Q: The target is the S4 domain-containing protein YaaA, from the Terrabacteria group: MQIVKIDTPYITLGQLLKVLDVIQTGGQAKWFLAEHVVKVNGEEEDRRGRKIYPQDIVEIDGLEPVRVVAD

The starting binder is an antibody Fv: VH: QVQLVQSGAEVKKPGSSVKVSCKASGGIFTDYDIHWVRQAPGQGLEWMGGIDPEIGDADYNQRFKGRVTITADESTSTAYMELSSLRSEDTAVYYCARERSGGELPGIFSYWGQGTLVTVSS VL: DIVMTQTPLSLSVTPGQPASISCRSSQSFPGKVIGRNLHWYLQKPGQSPQLLIYFISNRFSGVPDRFSGSGSGTDFTLKISRVEAEDVGVYYCMQGSPYGYTFGQGTKLEIK

Here is the predicted structure of the unmutated complex.
Amino acid sequence: MQIVKIDTPYITLGQLLKVLDVIQTGGQAKWFLAEHVVKVNGEEEDRRGRKIYPQDIVEIDGLEPVRVVAD
Amino acid sequence: QVQLVQSGAEVKKPGSSVKVSCKASGGIFTDYDIHWVRQAPGQGLEWMGGIDPEIGDADYNQRFKGRVTITADESTSTAYMELSSLRSEDTAVYYCARERSGGELPGIFSYWGQGTLVTVSS
Amino acid sequence: DIVMTQTPLSLSVTPGQPASISCRSSQSFPGKVIGRNLHWYLQKPGQSPQLLIYFISNRFSGVPDRFSGSGSGTDFTLKISRVEAEDVGVYYCMQGSPYGYTFGQGTKLEIK
């Protein structure tokens, strides 16, 4: 389980993908989500604006699961 | 209804800069990417760059060699394209276009602004 | 760099006759969505471009069914089964990818 700490009430899925170095720019998020399966708390998500809160678990193809936690 | 309204025509001197605005209405501004496409007189369409207004960063066509800056202001639902070090060959109509920023349908410029003529002359 | 090549660059068509426009990409991309990211636009005289066909073969809302798109890999075609006077303008294909967006040179359609 990879841990990502945030000091805001949430981050978006697109912001998380950029923090994880999966994409280099926000504009790449839509292409990544169209080609890869991403799950938030077990449910598939294809929107870059999906809000990710502390304790959410994000599963991304080819990566260790990610837990977002409050800082 | 979706609408992209651009700022008015401009006449500029070589070496100066121009900043074109694109005000979007219809839908949530941060759900869509805004792109800039130009068309020189009698020529085809050329993609200049685009911005993700959710993250606030932009992608650029390298052909402009860092002369283009694209920004967005969420509070006014407006995107901007600034082109610096203007040359006469930058005389063109500049369009903004909207792309859906998620799901299985990226890459589609479904709505376009009316275009902004920028004329660069001495 | 990706190059999109349209042929022909200009055509004159008698009303009621078919027209066909070819678009060839210098490169295909792997991927379910990226590999099908080819769209067609029409720019009527004095107007902004408008979307006609997206993802190779899907007609956008309000586009007449005389327009159709097909293709795969690097070769794509736009067909108009019966050209009408309102179809006059310049047709552009566009390929989208994470690396950018590239238009073909355009094909000017005129009525003869």

Where do they meet?

A: The site spans a helical stretch of the target, including K30, W31, A34 and E35, and a loop bearing D46, R47 and R48. Target residues have no prefix, while H: and L: mark the binder's heavy and light chains, each numbered sequentially. Acidic heavy-chain residues pair with K30 and R48, and the light chain gathers around W31 and E35. All structures and changes in binding described here are computed predictions, not measurements.

Q: H:D52, in CDR-H2, lies against G26 and forms a salt bridge with R48. What does H:D52G do?

A: The mutant ranks about level with the starting design, which remains the reference for comparison. Glycine hardly reaches R48, but H:E54 picks up a salt bridge to it, which may compensate.

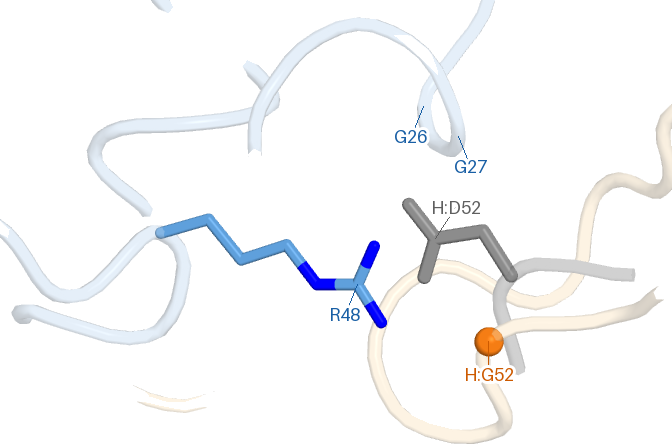
H:D52G with target G26, G27 and R48, showing the old side chain in gray, the new in orange and target residues in blue. Throughout, dashed lines are the polar contacts of just the one model drawn; the description keeps to bonds found in a majority of the models.

Q: In CDR-H3, H:G103 shares a backbone-to-backbone hydrogen bond with D46. What about H:G103T?

A: Predicted binding is essentially unchanged. Threonine rests against D46 in place of that hydrogen bond, apparently an even trade.

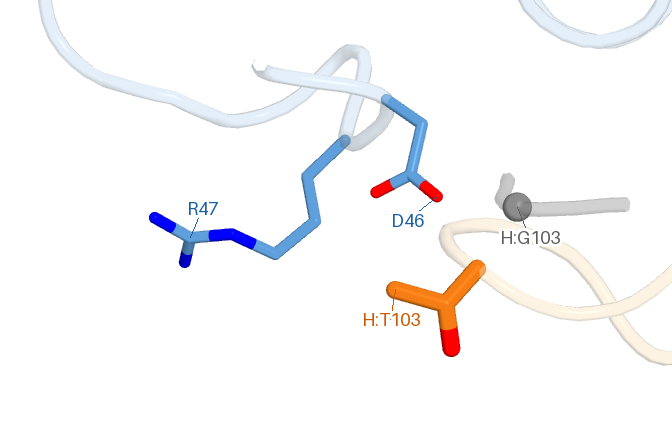
H:G103T with target D46 and R47.

Q: H:D57 makes a salt bridge with K18 and a hydrogen bond to the G26 backbone. How does H:D57E fare?

A: It ranks about the same. Glutamate keeps the charge and both interactions, so its extra length seems easily accommodated.

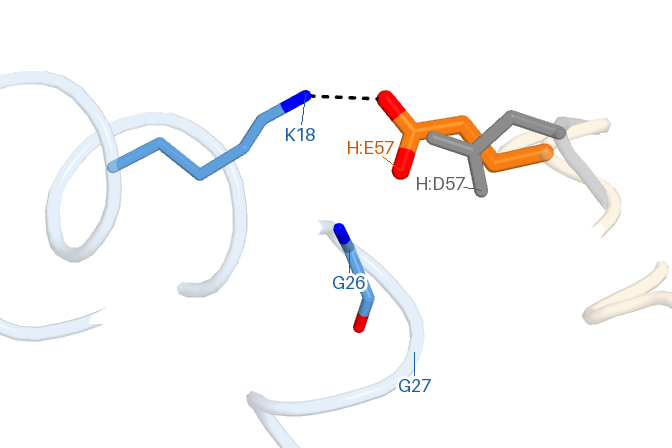
H:D57E with target K18, G26 and G27, the old binder overlaid on the new pose.

Q: H:P53I/H:D57S/H:D59E changes that same aspartate, a proline that grazes R48, and an aspartate hydrogen-bonded to T25. What happens?

A: This is a large predicted loss. The mutant cannot be placed reliably on the target, so its contacts are unknown. Removing a charge or reshaping CDR-H2 could contribute, but no single substitution can be blamed.

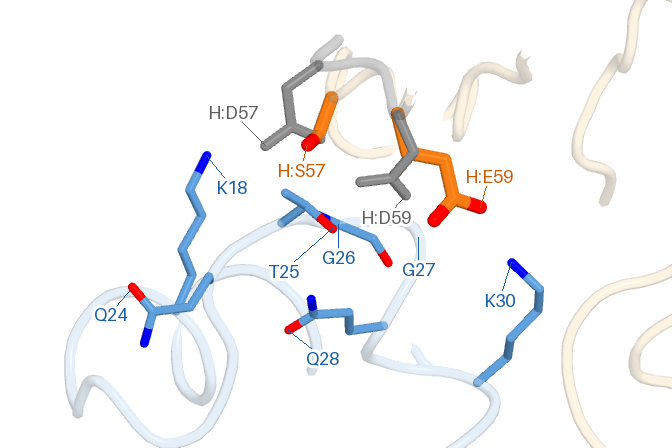
H:D59E and H:D57S, overlaid on the earlier design's pose, with target K18, Q24, T25, G26, G27, Q28 and K30.

Q: H:P106, in CDR-H3, sits against K30, W31 and A34. What comes of H:P106I?

A: It is predicted to strengthen binding, and the mutant becomes the reference. Isoleucine meets the same three residues, and its larger aliphatic side chain may fit this nonpolar patch more fully. Elsewhere, R47 gains a salt bridge with H:E54 and a hydrogen bond with the H:T30 backbone, and L:P98 meets Q28.

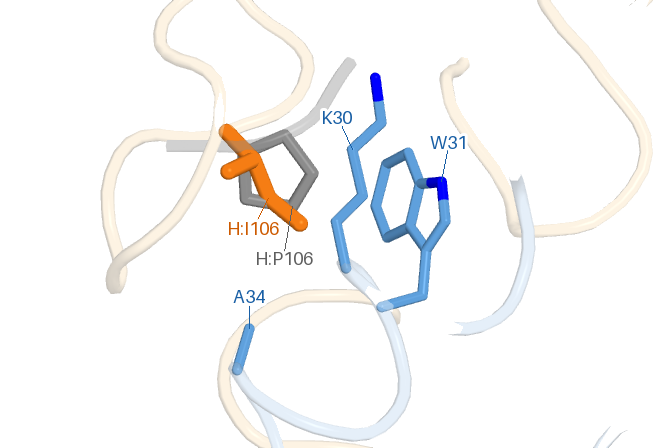
H:P106I with target K30, W31 and A34.

Q: In CDR-L1, L:I34 touches W31 and E35, and its backbone hydrogen-bonds to E35. How about L:I34E?

A: The mutant ranks lower. Glutamate holds no lasting contact with the target, plausibly because E35 repels it. The heavy chain also shifts: CDR-H2 gains contacts with K18, T25 and G49, but H:I106 leaves A34, and H:T30 and H:D31 lose their links to R47.

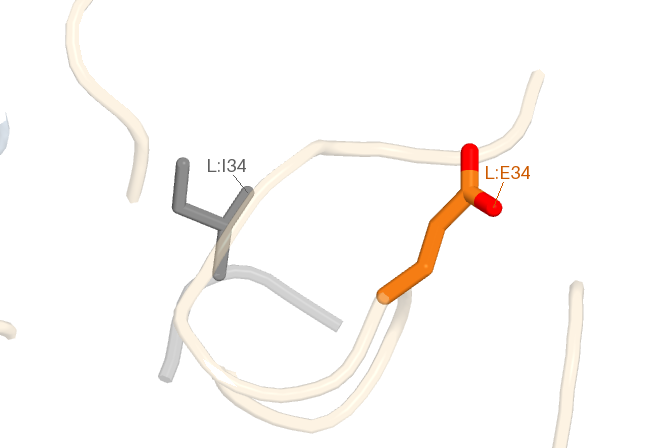
L:I34E, the old binder overlaid on the new pose, with no target residue near enough to draw.

Q: H:G102 only brushes D46. What is the effect of H:G102R?

A: It is a predicted gain and joins H:P106I in the reference. Arginine lies along D46 and R47 and forms a salt bridge with D46. That pairing and the added packing probably outweigh the nearby positive charge of R47, as well as the loss of R47's bonds to H:T30 and H:D31.

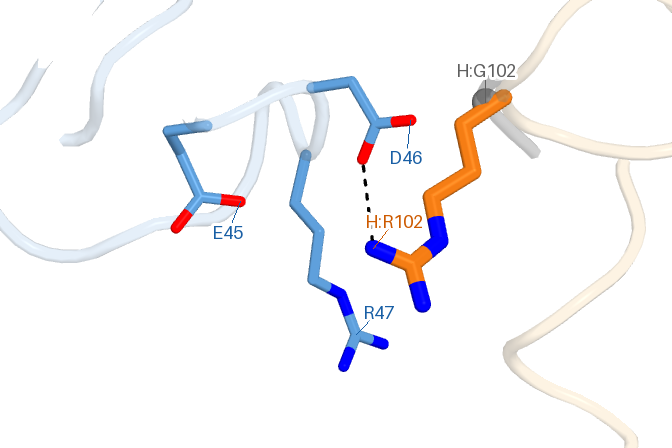
H:G102R with target E45, D46 and R47.

Q: Back at L:I34, which lies against W31 and E35, what does L:I34G do?

A: The ranking hardly moves. Side-chain packing disappears, but the backbone hydrogen bond to E35 survives. This suggests that the earlier glutamate suffers from its charge or the lost backbone bond more than from the missing isoleucine.

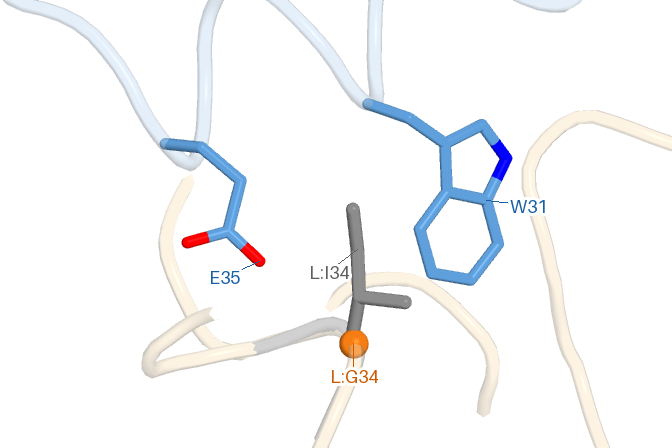
L:I34G with target W31 and E35.

Q: In the reference, H:D52 pairs with R48, H:P53 has no stable contact, and H:I55 skims T12, R48 and G49. What about H:D52G/H:P53T/H:I55L?

A: This mutant is predicted to bind better, and all three substitutions enter the reference. Leucine settles against R48 and G49, glycine gives up the salt bridge, and threonine stays off the target. R48 now pairs with H:D57 and hydrogen-bonds to the H:S101 backbone, while H:D59 bonds to T25. H:R102 escapes the like charge of R47, though L:P98 loses Q28.

A better overall fit around R48 is the likely reason. H:D52G alone is neutral in the starting design, and the other two are not isolated, so the credit belongs to the set.

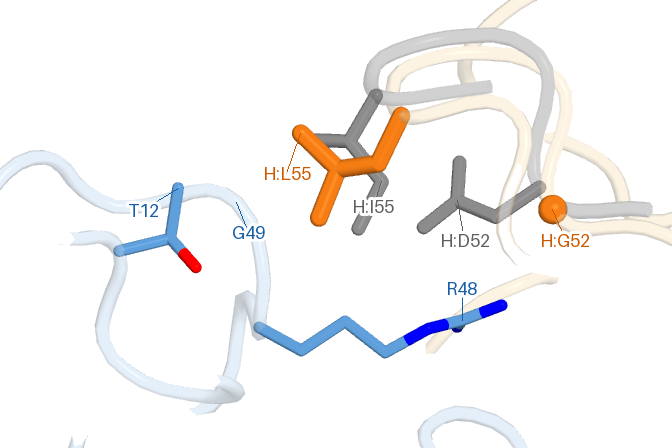
H:I55L and H:D52G with target T12, R48 and G49.

Q: L:Y99, in CDR-L3, has a glancing contact with Q28. How does L:Y99F compare?

A: It ranks alongside the reference. Without the hydroxyl, the ring has no steady partner, so that faint contact probably contributes little.

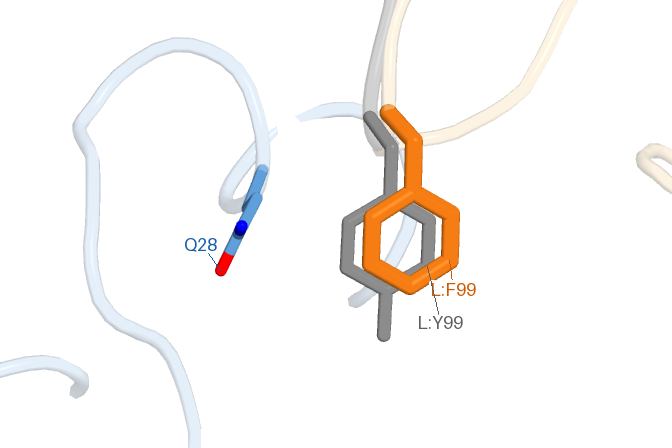
L:Y99F with target Q28.

Q: L:G31 grazes E35, L:V33 touches A34 and bonds to E35 through its backbone, and the L:S97 backbone bonds to W31. What does L:G31E/L:V33A/L:S97T do?

A: There is no clear predicted gain or loss. Both backbone hydrogen bonds persist, alanine touches A34 and E35, and the new glutamate scarcely reaches E35. L:P98 regains Q28, while L:K32 loses its packing against E35 and L:I34 lets go of E35 entirely. This edge of the interface appears to tolerate some rearrangement.

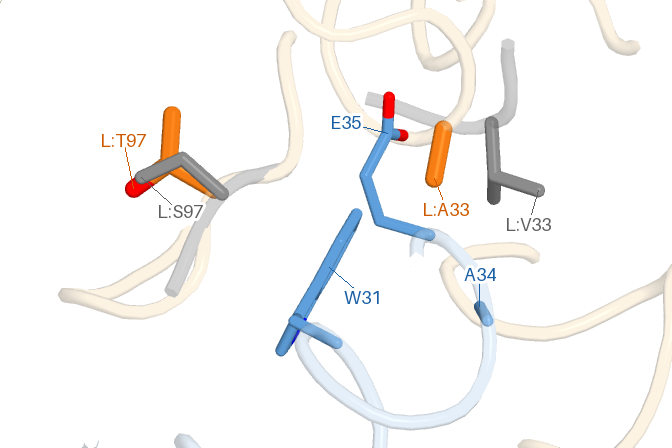
L:V33A and L:S97T with target W31, A34 and E35.

Q: H:E54 pairs with R47, H:D57 pairs with R48, and H:I106 covers K30, W31 and A34. What happens with H:E54D/H:D57Y/H:I106Y?

A: The mutant ranks far lower. H:D54 switches to R48, H:Y57 lies against G26 without a salt bridge, and H:Y106 keeps W31 and A34 but loses K30. The H:S101 bond to R48 goes, and H:R102 again approaches the charge of R47. Disrupted charge pairing and an oversized ring on the helix are both plausible causes, but they cannot be separated.

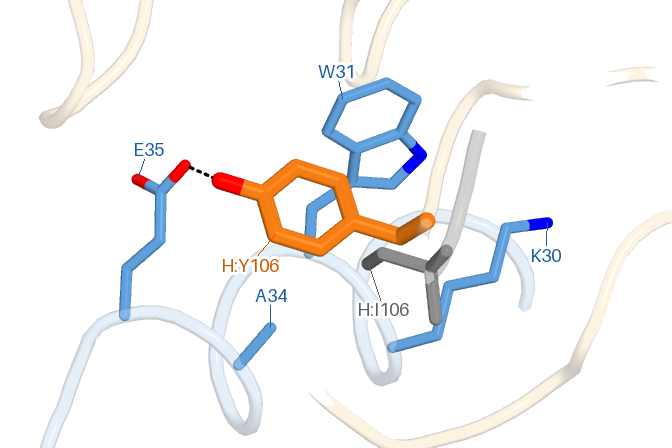
H:I106Y with target K30, W31, A34 and E35.

Q: L:S97 hydrogen-bonds to W31 through its backbone. What about L:S97Y?

A: Predicted binding stays about the same. Tyrosine keeps the bond, as threonine does, presumably because it needs no particular side chain.

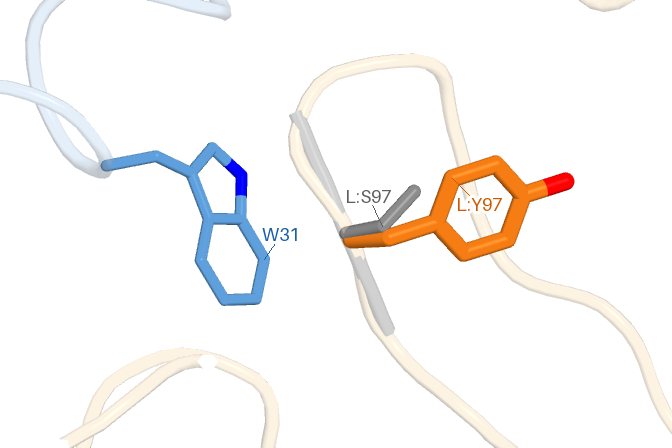
L:S97Y with target W31.

Q: H:D59 hydrogen-bonds to T25 and the G27 backbone. How does H:D59A fare?

A: It ranks level with the reference, although alanine makes neither bond. Polar groups give up bonds to water in order to pair with each other, so the net value of these contacts may be small.

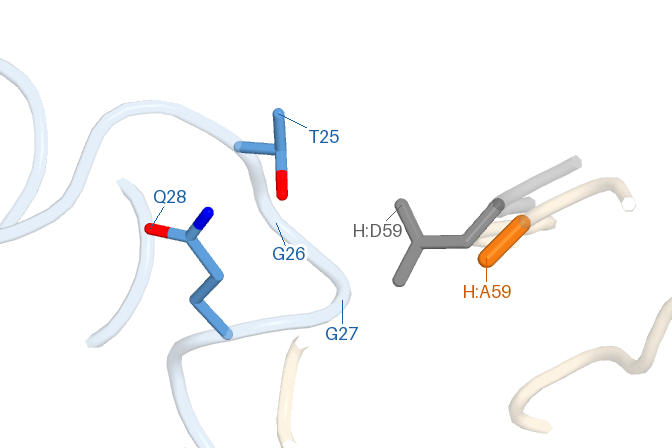
H:D59A with target T25, G26, G27 and Q28.

Q: L:V33 rests on A34, with its backbone bonded to E35. What does L:V33N change?

A: Very little in the ranking. Asparagine preserves both contacts, as alanine does, which suggests that backbone placement matters more here than polarity.

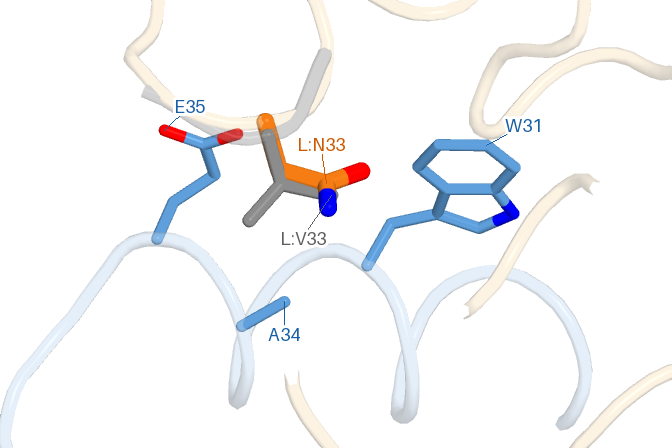
L:V33N with target W31, A34 and E35.

Q: H:L55 lies against R48 and G49, H:I106 against K30, W31 and A34, and L:I34 against W31 and E35. What comes of H:L55Y/H:I106Y/L:I34N?

A: It is predicted to weaken binding greatly. H:Y55 retains only G49. H:Y106 keeps K30 and A34 and bonds to the D46 backbone, but leaves W31. L:N34 also leaves W31 while holding E35. The H:S101 bond to R48 and the L:K32 packing against E35 vanish, and H:R102 nears the charge of R47. Both mutants containing H:I106Y rank far lower, which makes its bulk a suspect, though neither isolates it.

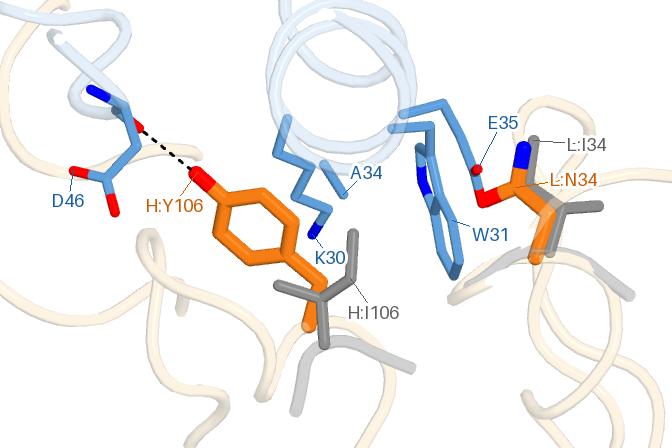
H:I106Y and L:I34N with target K30, W31, A34, E35 and D46.

Q: H:G103 now lightly touches A34 and D46. What about H:G103V?

A: This mutant is predicted to bind worse. Valine adds packing against L33, A34 and D46, but its neighbours pay: H:E54 loses its salt bridge with R47, H:S101 its bond to R48, and H:R102 its packing against D46. H:E104 also comes near the like charge of D46. Similarly sized threonine is neutral in the starting design, so size alone is an incomplete explanation. Valine's lack of a hydroxyl may matter, or the loop may have less freedom once H:R102 is present.

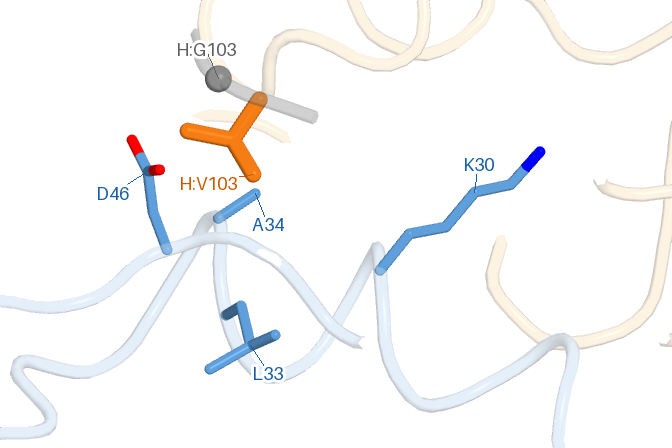
H:G103V with target K30, L33, A34 and D46.

Q: Which design ranks highest overall?

A: The one carrying H:D52G/H:P53T/H:I55L/H:G102R/H:P106I, with the light chain unchanged. It ranks far higher than the starting design, and its interface is predicted with confidence.

Its sequence is: VH: QVQLVQSGAEVKKPGSSVKVSCKASGGIFTDYDIHWVRQAPGQGLEWMGGIGTELGDADYNQRFKGRVTITADESTSTAYMELSSLRSEDTAVYYCARERSRGELIGIFSYWGQGTLVTVSS VL: DIVMTQTPLSLSVTPGQPASISCRSSQSFPGKVIGRNLHWYLQKPGQSPQLLIYFISNRFSGVPDRFSGSGSGTDFTLKISRVEAEDVGVYYCMQGSPYGYTFGQGTKLEIK

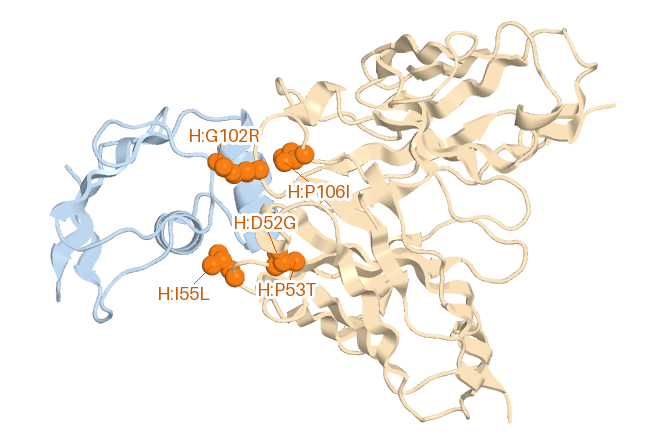
The whole final complex, with the target pale blue, the binder pale orange and side chains that differ from the start as orange spheres.

Q: What does this target want from a binder?

A: The predictions favor a branched aliphatic side chain, H:I106, against K30, W31 and A34, and a long positive one, H:R102, paired with D46. Each is supported by a single substitution. They also favor H:L55 against R48 and G49, in combination with H:G52 and H:T53.

Around these, acidic side chains meet the target's basic ones: H:D33 and H:E99 at K30, H:E54 at R47, and H:D33 and H:D57 at R48. Their individual importance is inferred mainly from the modelled contacts. The light chain surrounds W31 with L:I34, L:N37, L:P98 and L:Y101, and holds E35 through the CDR-L1 backbone. Side-chain identity seems to matter little at L:V33, L:S97 and H:D59.

The predictions argue against an acid at L:34, beside E35, and against valine at H:103, where added packing comes at the cost of neighbouring polar contacts. Less certainly, since the evidence comes from combined substitutions, they favor keeping an acid at H:57 and avoiding a bulky aromatic ring at H:106.